The binder covers a mostly helical surface of a CFEM domain-containing protein from Hypocreomycetidae, where two helical stretches and the short loop between them mix hydrophobic and polar side chains. It is a nanobody, numbered sequentially along its chain. Every structure and outcome here, including any statement about binding, comes from computation rather than experiment.

Target: MHLTAAIVAFCAIAVSAQDLGGLPECAKPCFIDNFPKSGCSNPNDYSCLCQSKNYIEAVTGCVVQKCQGTDLLDARQWAAEKCKAAGHPI

Starting nanobody: EVQLVESGGGLVQTGDSLRLSCAASGSISDALLVAWFRQAPGKQRELVARVLNDGIINYADFAKVRFTISRDTAKQTVYLQMSSLRPEDTAVYYCAVLKRIHFYWGQGTQVTVSS

In silico complex, binder last:
């Protein structure tokens, strides 16, 4: 029995439906792949996500690596607006 | 917090060189990214060059041959050496630093290249 695989299977629903509409394509894997670092149970709970410093920092570092030009700035603006709307401006 | 002040812009002729400087009020050695952006009238701000925290440097296609980004960590200063300037390089040039999750921007320095 693979404990890691069993844990991932039980949490599959929690990672599957993150709403990233309007985010540049280069940044989308950064939000999705780093969600496990957030400590949040719901990938659309921006109140939780925007308070997770580990998640925000991991996503920021990832976006810097994967996005350039206007996409980098657009991804930062997108995240800032989501967190502002959730009551936790970054 | 860090404050950034750009200098070195001005009016030059096609083919000239300019060196832009960006002085930081605090340490930038822990920045994820130090960069130069530019914004021409009526256009979106665009990346010119960046240095990542692992030392990797990336240039926009228009800058790859003609521009060089560098930094002097002892002076907390970022430079952009621009050569073979063309009228299409006319823009306000901005220094930017990303520390953790926050961008800090300078006020910009105008570069105008006459034909």
């Amino acid at each position: 029995m693979h404990l890691t695989a069993a844990i991932v299977a039980f949490c599959a629903i929690a990672v599957s439906a993150q709403d990233l509409g309007g985010l540049p394509e280069c940044a989308k894997p950064c939000f999705i792949d780093n969600f496990p670092k957030s400590g949040c149970s719901n990938p659309n709970d921006y109140s939780c996500l925007c308070q997770s410093k580990n998640y925000i920092e991991a996503v920021t570092g990832c976006v810097v690596q994967k996005c350039q030009g206007t996409d980098l700035l657009d991804a930062r603006q997108w995240a800032a607006e989501k967190c502002k709307a959730a009551g936790h401006p970054i | 917090e860090v404050q950034l002040v750009e200098s070195g812009g001005g009016l030059v002729q096609t083919g000239d060189s300019l060196r832009l400087s960006c002085a930081a009020s605090g340490s930038i050695s822990d920045a994820l990214l130090v960069a130069w952006f530019r914004q021409a009238p009526g256009k979106q701000r665009e990346l010119v060059a960046r240095v990542l925290n692992d030392g990797i440097i990336n240039y926009a296609d228009f800058a790859k041959v003609r521009f060089t980004i560098s930094r002097d960590t002892a002076k907390q200063t970022v430079y952009l050496q621009m050569s073979s300037l063309r009228p299409e390089d006319t823009a306000v040039y901005y220094c930017a630093v990303l520390k953790r999750i926050h961008f800090y921007w300078g006020q910009g320095t105008q570069v105008t290249v006459s034909s």

Initially, CDR3 meets both helical stretches, CDR1 packs against target V64, CDR2 hydrogen-bonds to the target backbone, and framework residues rest on target T70 and L73.

## Trial 1: positions 32, 52 and 101

L to V at position 32, L to N at 52 and I to T at 101 together underperform the starting design in silico. V32 picks up target V64, but neighboring L33 loses it. N52 no longer reaches target Q65, and T101 keeps target I56 but drops E57. Reduced hydrophobic surface may be the cost.

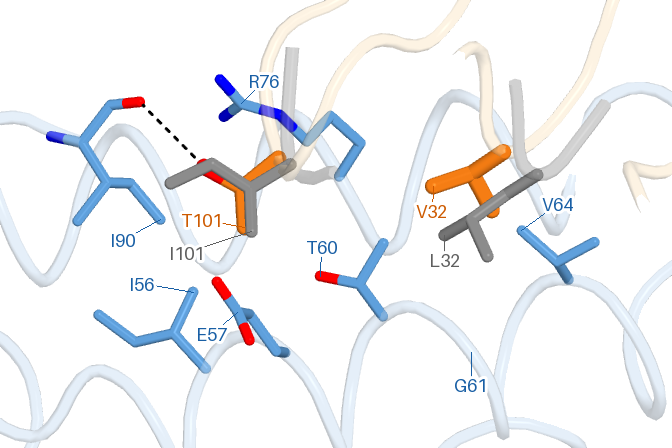
I to T at 101 and L to V at 32 near target I56, E57 and V64, with old side chains gray, new ones orange and target residues blue. The close-ups each come from a single predicted structure, whose polar contacts are dashed; only those that persist from model to model count as bonds in the text.

## Trial 2: positions 32, 58 and 98

L to T at position 32, N to K at 58 and L to I at 98 outperform the start by a wide margin in silico, and all three carry forward. T32 and I98 only graze the target, while the longer K58 hydrogen-bonds to the backbone of target Q65. Binder L52 now packs against target V64 and Q65, and framework L47 forms a backbone-to-backbone hydrogen bond with target G69. The nanobody seems better seated, though no single substitution can be credited.

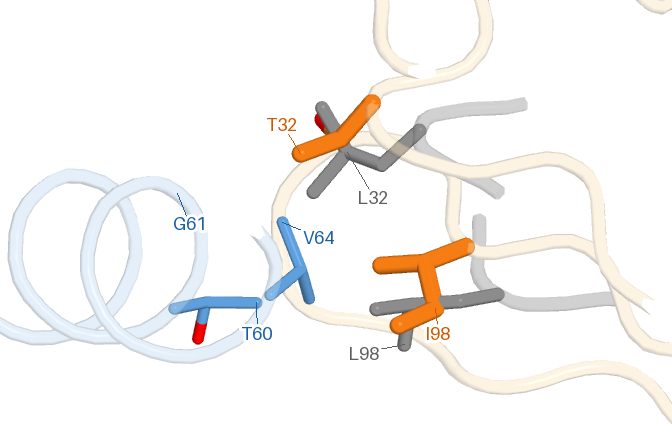
L to I at 98 and L to T at 32 beside target T60, G61 and V64.

## Trial 3: positions 32, 98 and 101

With T to L at position 32, I to L at 98 and I to V at 101, the design heavily underperforms the running best in silico. L32 and V101 both pack against target T60, but the L47 and K58 hydrogen bonds disappear, as does L52's packing on target Q65. New local contacts may come at the expense of the overall fit.

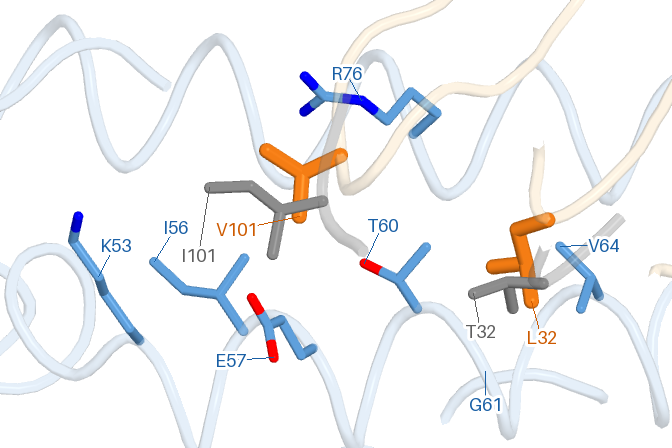
I to V at 101 and T to L at 32 near target I56, T60 and V64.

## Trial 4: positions 58 and 101

K to N at position 58 plus I to V at 101 underperforms badly in silico. V101 keeps isoleucine's contacts, whereas the shorter N58 has no consistent partner. Binder R50 takes up a hydrogen bond to the backbone of target Q65, apparently without compensating. The contacts cast suspicion on position 58 but cannot isolate it.

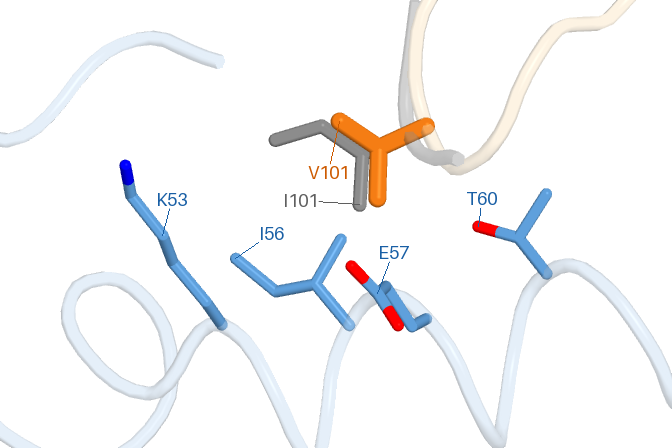
I to V at 101 beside target I56, E57 and T60.

## Trial 5: positions 52 and 101

Pairing L to V at position 52 with I to Q at 101 greatly underperforms in silico. No reliable pose emerges, so the new contacts are unknown. Valine might fall short of target V64 and Q65, and polar glutamine might suit target I56 poorly.

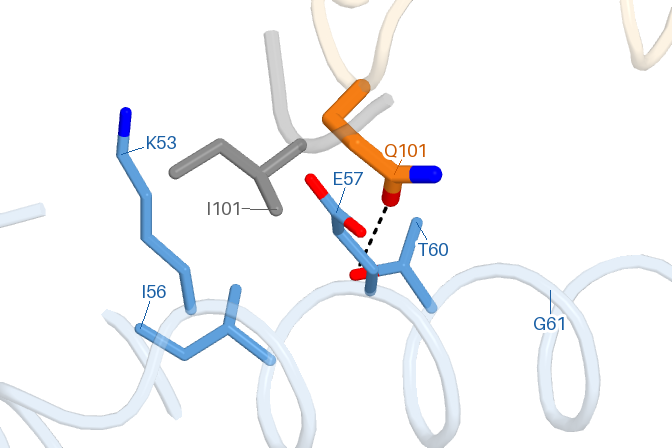
I to Q at 101 near target I56, E57 and T60.

## Trial 6: position 52

On its own, L to S at position 52 underperforms sharply in silico. Leucine packs against target V64 and Q65, while serine merely brushes Q65. Binder T32 and R50 gain packing on V64, but the L47 and K58 hydrogen bonds are lost. This CDR2 position seems to need hydrophobic bulk.

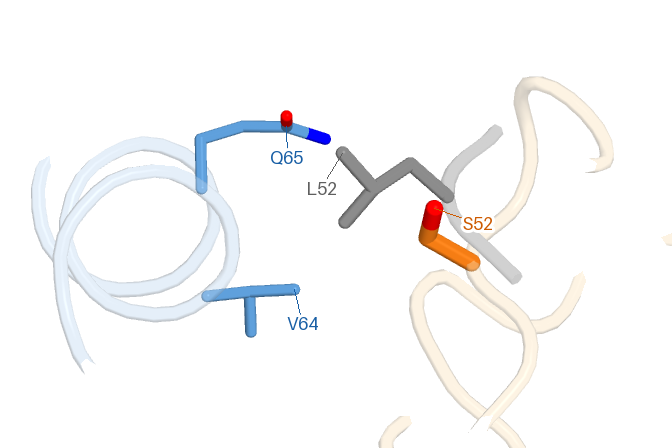
L to S at 52 beside target V64 and Q65.

## Trial 7: position 50

R to Y at position 50 underperforms by a wide margin in silico and leaves the placement uncertain. In the running best, this CDR2 arginine hydrogen-bonds to the backbone of target V64 and C67. Tyrosine's single hydroxyl on a rigid ring probably cannot reproduce that pair.

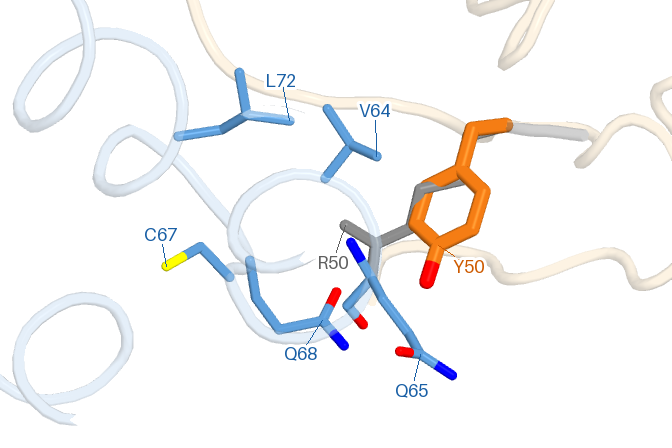
R to Y at 50, overlaid on the earlier pose, near target V64 and C67.

## Trial 8: positions 50 and 103

In silico, R to W at position 50 with F to Y at 103 greatly underperforms, again without a dependable pose. Tryptophan replaces arginine's several hydrogen-bond donors with one, and tyrosine adds a hydroxyl to the ring that packs against target L72 and R76. Either could contribute.

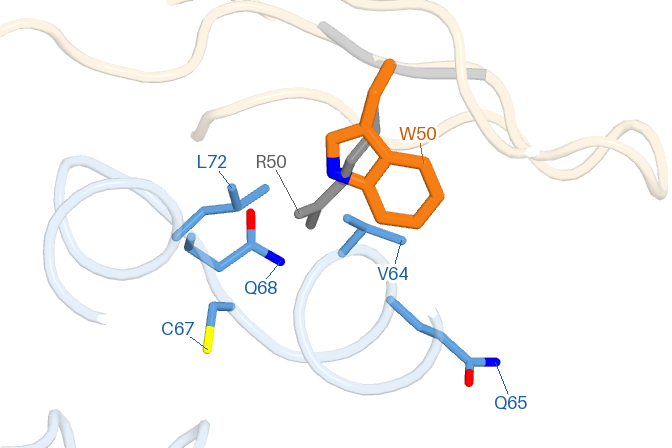
R to W at 50, overlaid on the earlier pose, near target V64, C67 and L72.

## Trial 9: positions 50, 58 and 59

R to L at position 50, K to D at 58 and Y to N at 59 together underperform heavily in silico. The pose is unresolved, but neither leucine nor aspartate has a side-chain donor for the target backbone at V64, Q65 or C67. Binder Y59 only skims target Q68 beforehand, so its role is unclear.

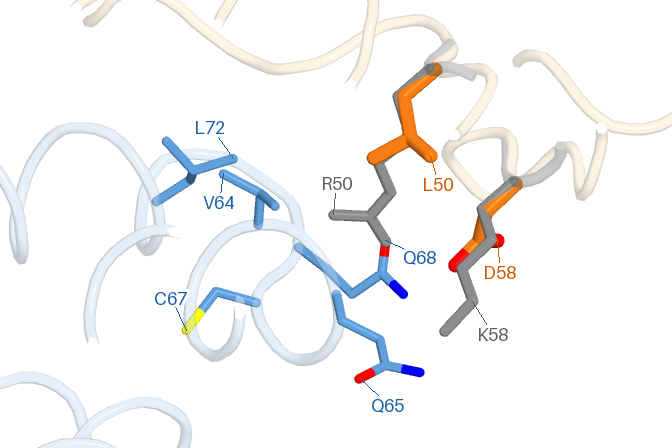
R to L at 50 and K to D at 58, overlaid on the earlier pose, near target V64, Q65 and C67.

## Trial 10: position 50

R to Q at position 50 also underperforms severely in silico. Glutamine grazes target V64 and L72 and makes neither of arginine's hydrogen bonds. Binder L47 loses its bond to target G69, and F103 comes off target L72. Polarity without arginine's reach and charge appears insufficient.

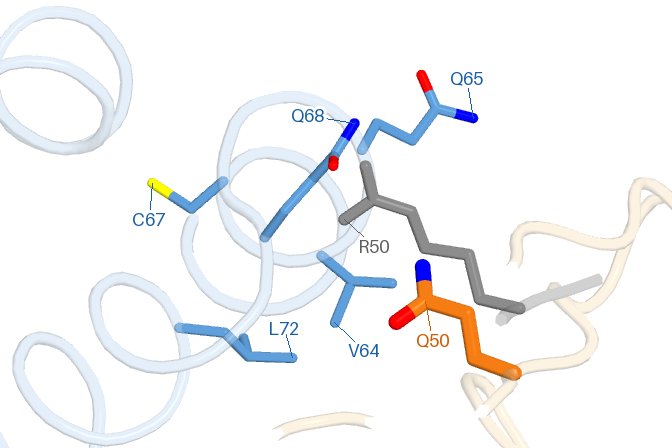
R to Q at 50 among target V64, C67 and L72.

## Trial 11: position 50

With R to H at position 50, the design underperforms by a large margin in silico. The short histidine only brushes target V64, and the same L47 and F103 contacts vanish. That repetition suggests arginine also steadies the surrounding interface.

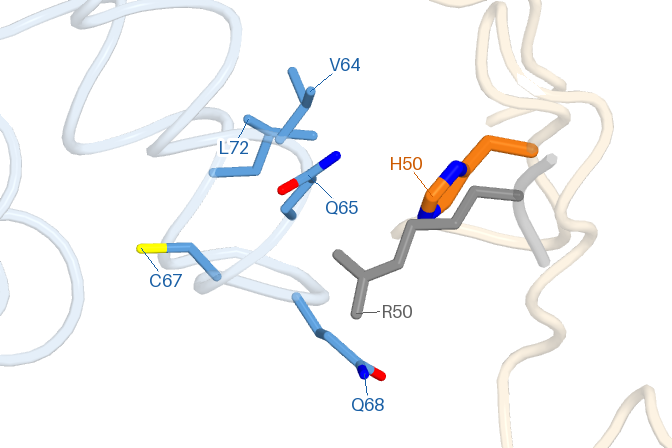
R to H at 50 near target V64, C67 and L72.

## Trial 12: positions 58 and 101

K to R at position 58 combined with I to E at 101 underperforms steeply in silico, with no trustworthy pose. Arginine retains lysine's charge, while glutamate puts a negative one where isoleucine packs against target I56 and E57. Repulsion from E57 is plausible but unproven.

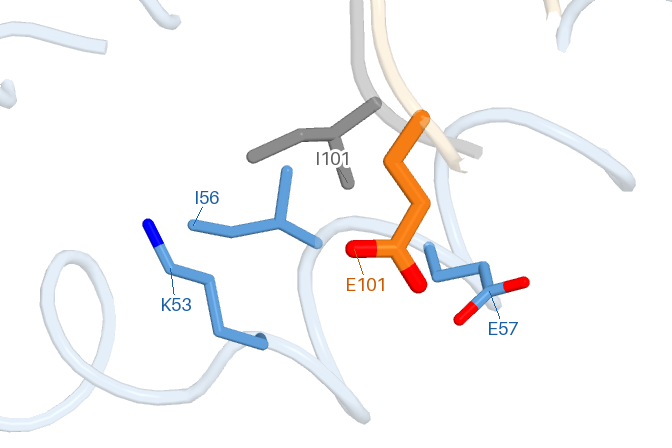
I to E at 101, overlaid on the earlier pose, near target K53, I56 and E57.

## Trial 13: positions 32, 98 and 103

T to S at position 32, I to L at 98 and F to D at 103 strongly underperform in silico, and the complex cannot be placed with confidence. The first two substitutions are conservative. Aspartate could in principle pair with target R76, but it removes the hydrophobic ring covering target L72, which may matter more.

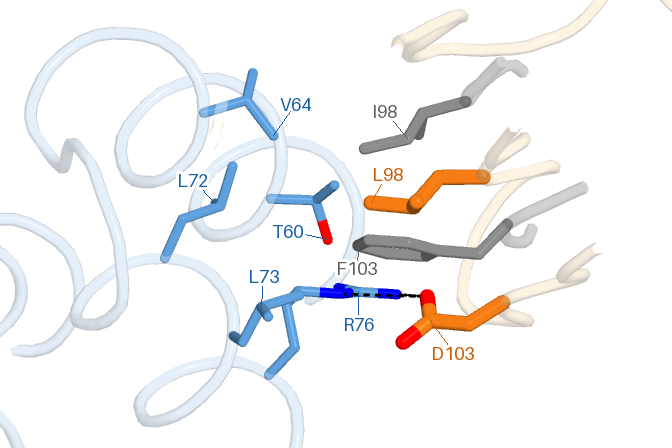
F to D at 103 and I to L at 98 near target T60, L72 and R76.

## Trial 14: positions 52, 98 and 101

L to F at position 52, I to V at 98 and I to V at 101 roughly match the running best in silico and are not kept. F52 still packs against target V64 and Q65, and both valines preserve the earlier contacts. These hydrophobic exchanges seem tolerated, so V101 alone is unlikely to explain trials 3 and 4.

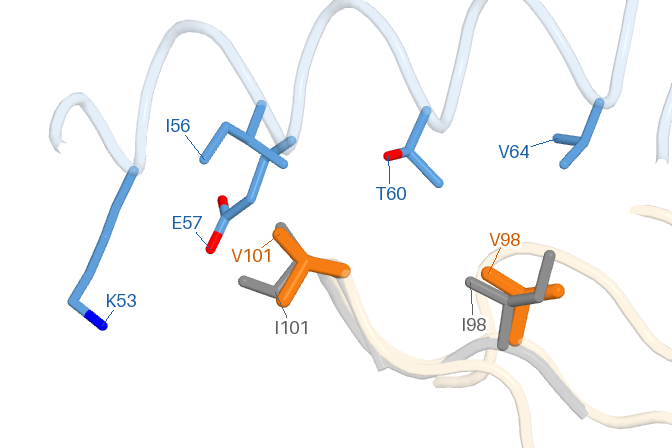
I to V at both 101 and 98 near target I56, E57, T60 and V64.

## Trial 15: position 53

N to K at position 53 outperforms the running best in silico and is kept. Neither side chain at this CDR2 position touches the target consistently, so the contacts do not explain the gain.

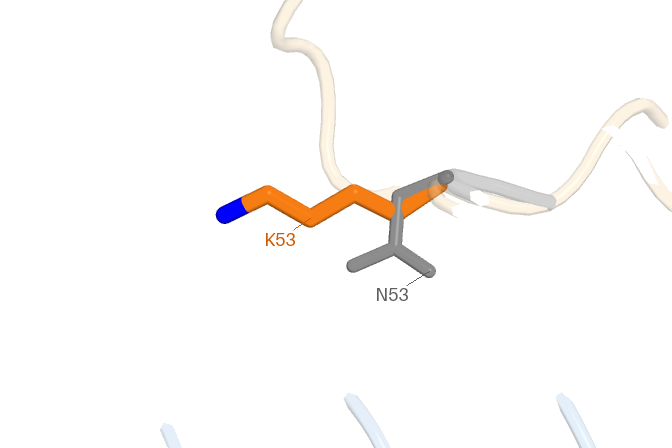
N to K at binder position 53, with no target residue close enough to draw.

## Trial 16: positions 58 and 103

Together, K to I at position 58 and F to M at 103 outperform in silico, and both join the running best. I58 gives up the hydrogen bond and lightly touches target Q65 and Q68, so that bond is dispensable here. Flexible M103 keeps target R76 and trades L72 for L73. Binder L47 gains packing on target Q68 and L72, and I98 on target R76. This broader packing may account for the gain.

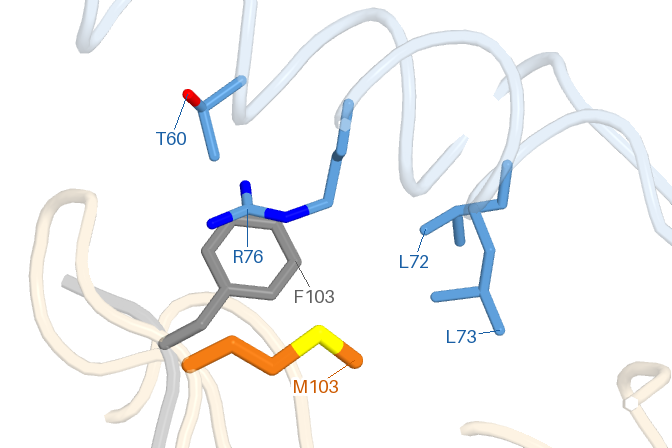
F to M at 103 beside target L72, L73 and R76.

## Trial 17: positions 32 and 58

T to L at position 32 with I to N at 58 greatly underperforms in silico. L32 packs against target T60, and N58 retains only a slight touch on target Q68. Although I98 gains target V64, framework Q44, E46 and L47 lose contacts with target G69 and T70. As in trial 3, the bulkier leucine may shift the nanobody, though N58 could share the blame.

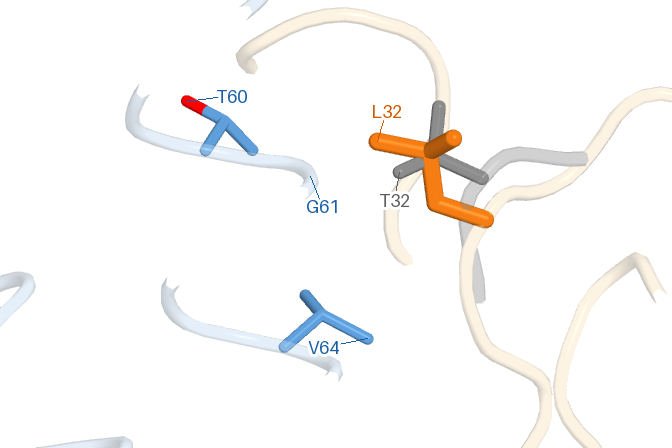
T to L at 32 beside target T60, G61 and V64.

## What this target wants

The overall best is the trial 16 design, which carries T32, K53, I58, I98 and M103. It far outperforms the start in silico, with a confidently predicted interface.

Final nanobody: EVQLVESGGGLVQTGDSLRLSCAASGSISDATLVAWFRQAPGKQRELVARVLKDGIIIYADFAKVRFTISRDTAKQTVYLQMSSLRPEDTAVYYCAVIKRIHMYWGQGTQVTVSS

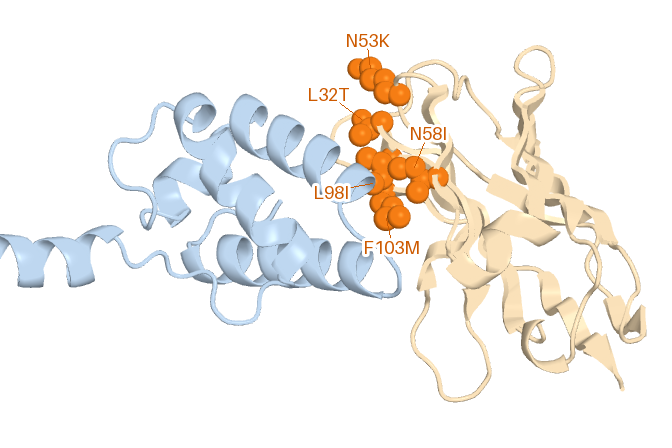
The whole final complex, with the target pale blue, the binder pale orange and side chains that differ from the start as orange spheres.

The predictions favor arginine at binder position 50, hydrogen-bonding to target Q68 and the backbone of V64 and C67, and a large hydrophobic residue at 52 over target V64 and Q65. In CDR3, they favor nonpolar side chains at 98, 101 and 103, covering target I56, T60, L73 and R76. The salt bridge from binder R100 to target E57 and the framework contacts along target Q68 to L73 complete the interface, although those binder positions are never varied.

Lysine at 53 is favored for unclear reasons. Threonine at 32 and isoleucine or lysine at 58 also fare well, though only tested alongside other substitutions. The predictions argue against replacing R50 or putting a small polar residue at 52 and, less directly, against leucine at 32, asparagine at 58, polar residues at 101 and aspartate at 103.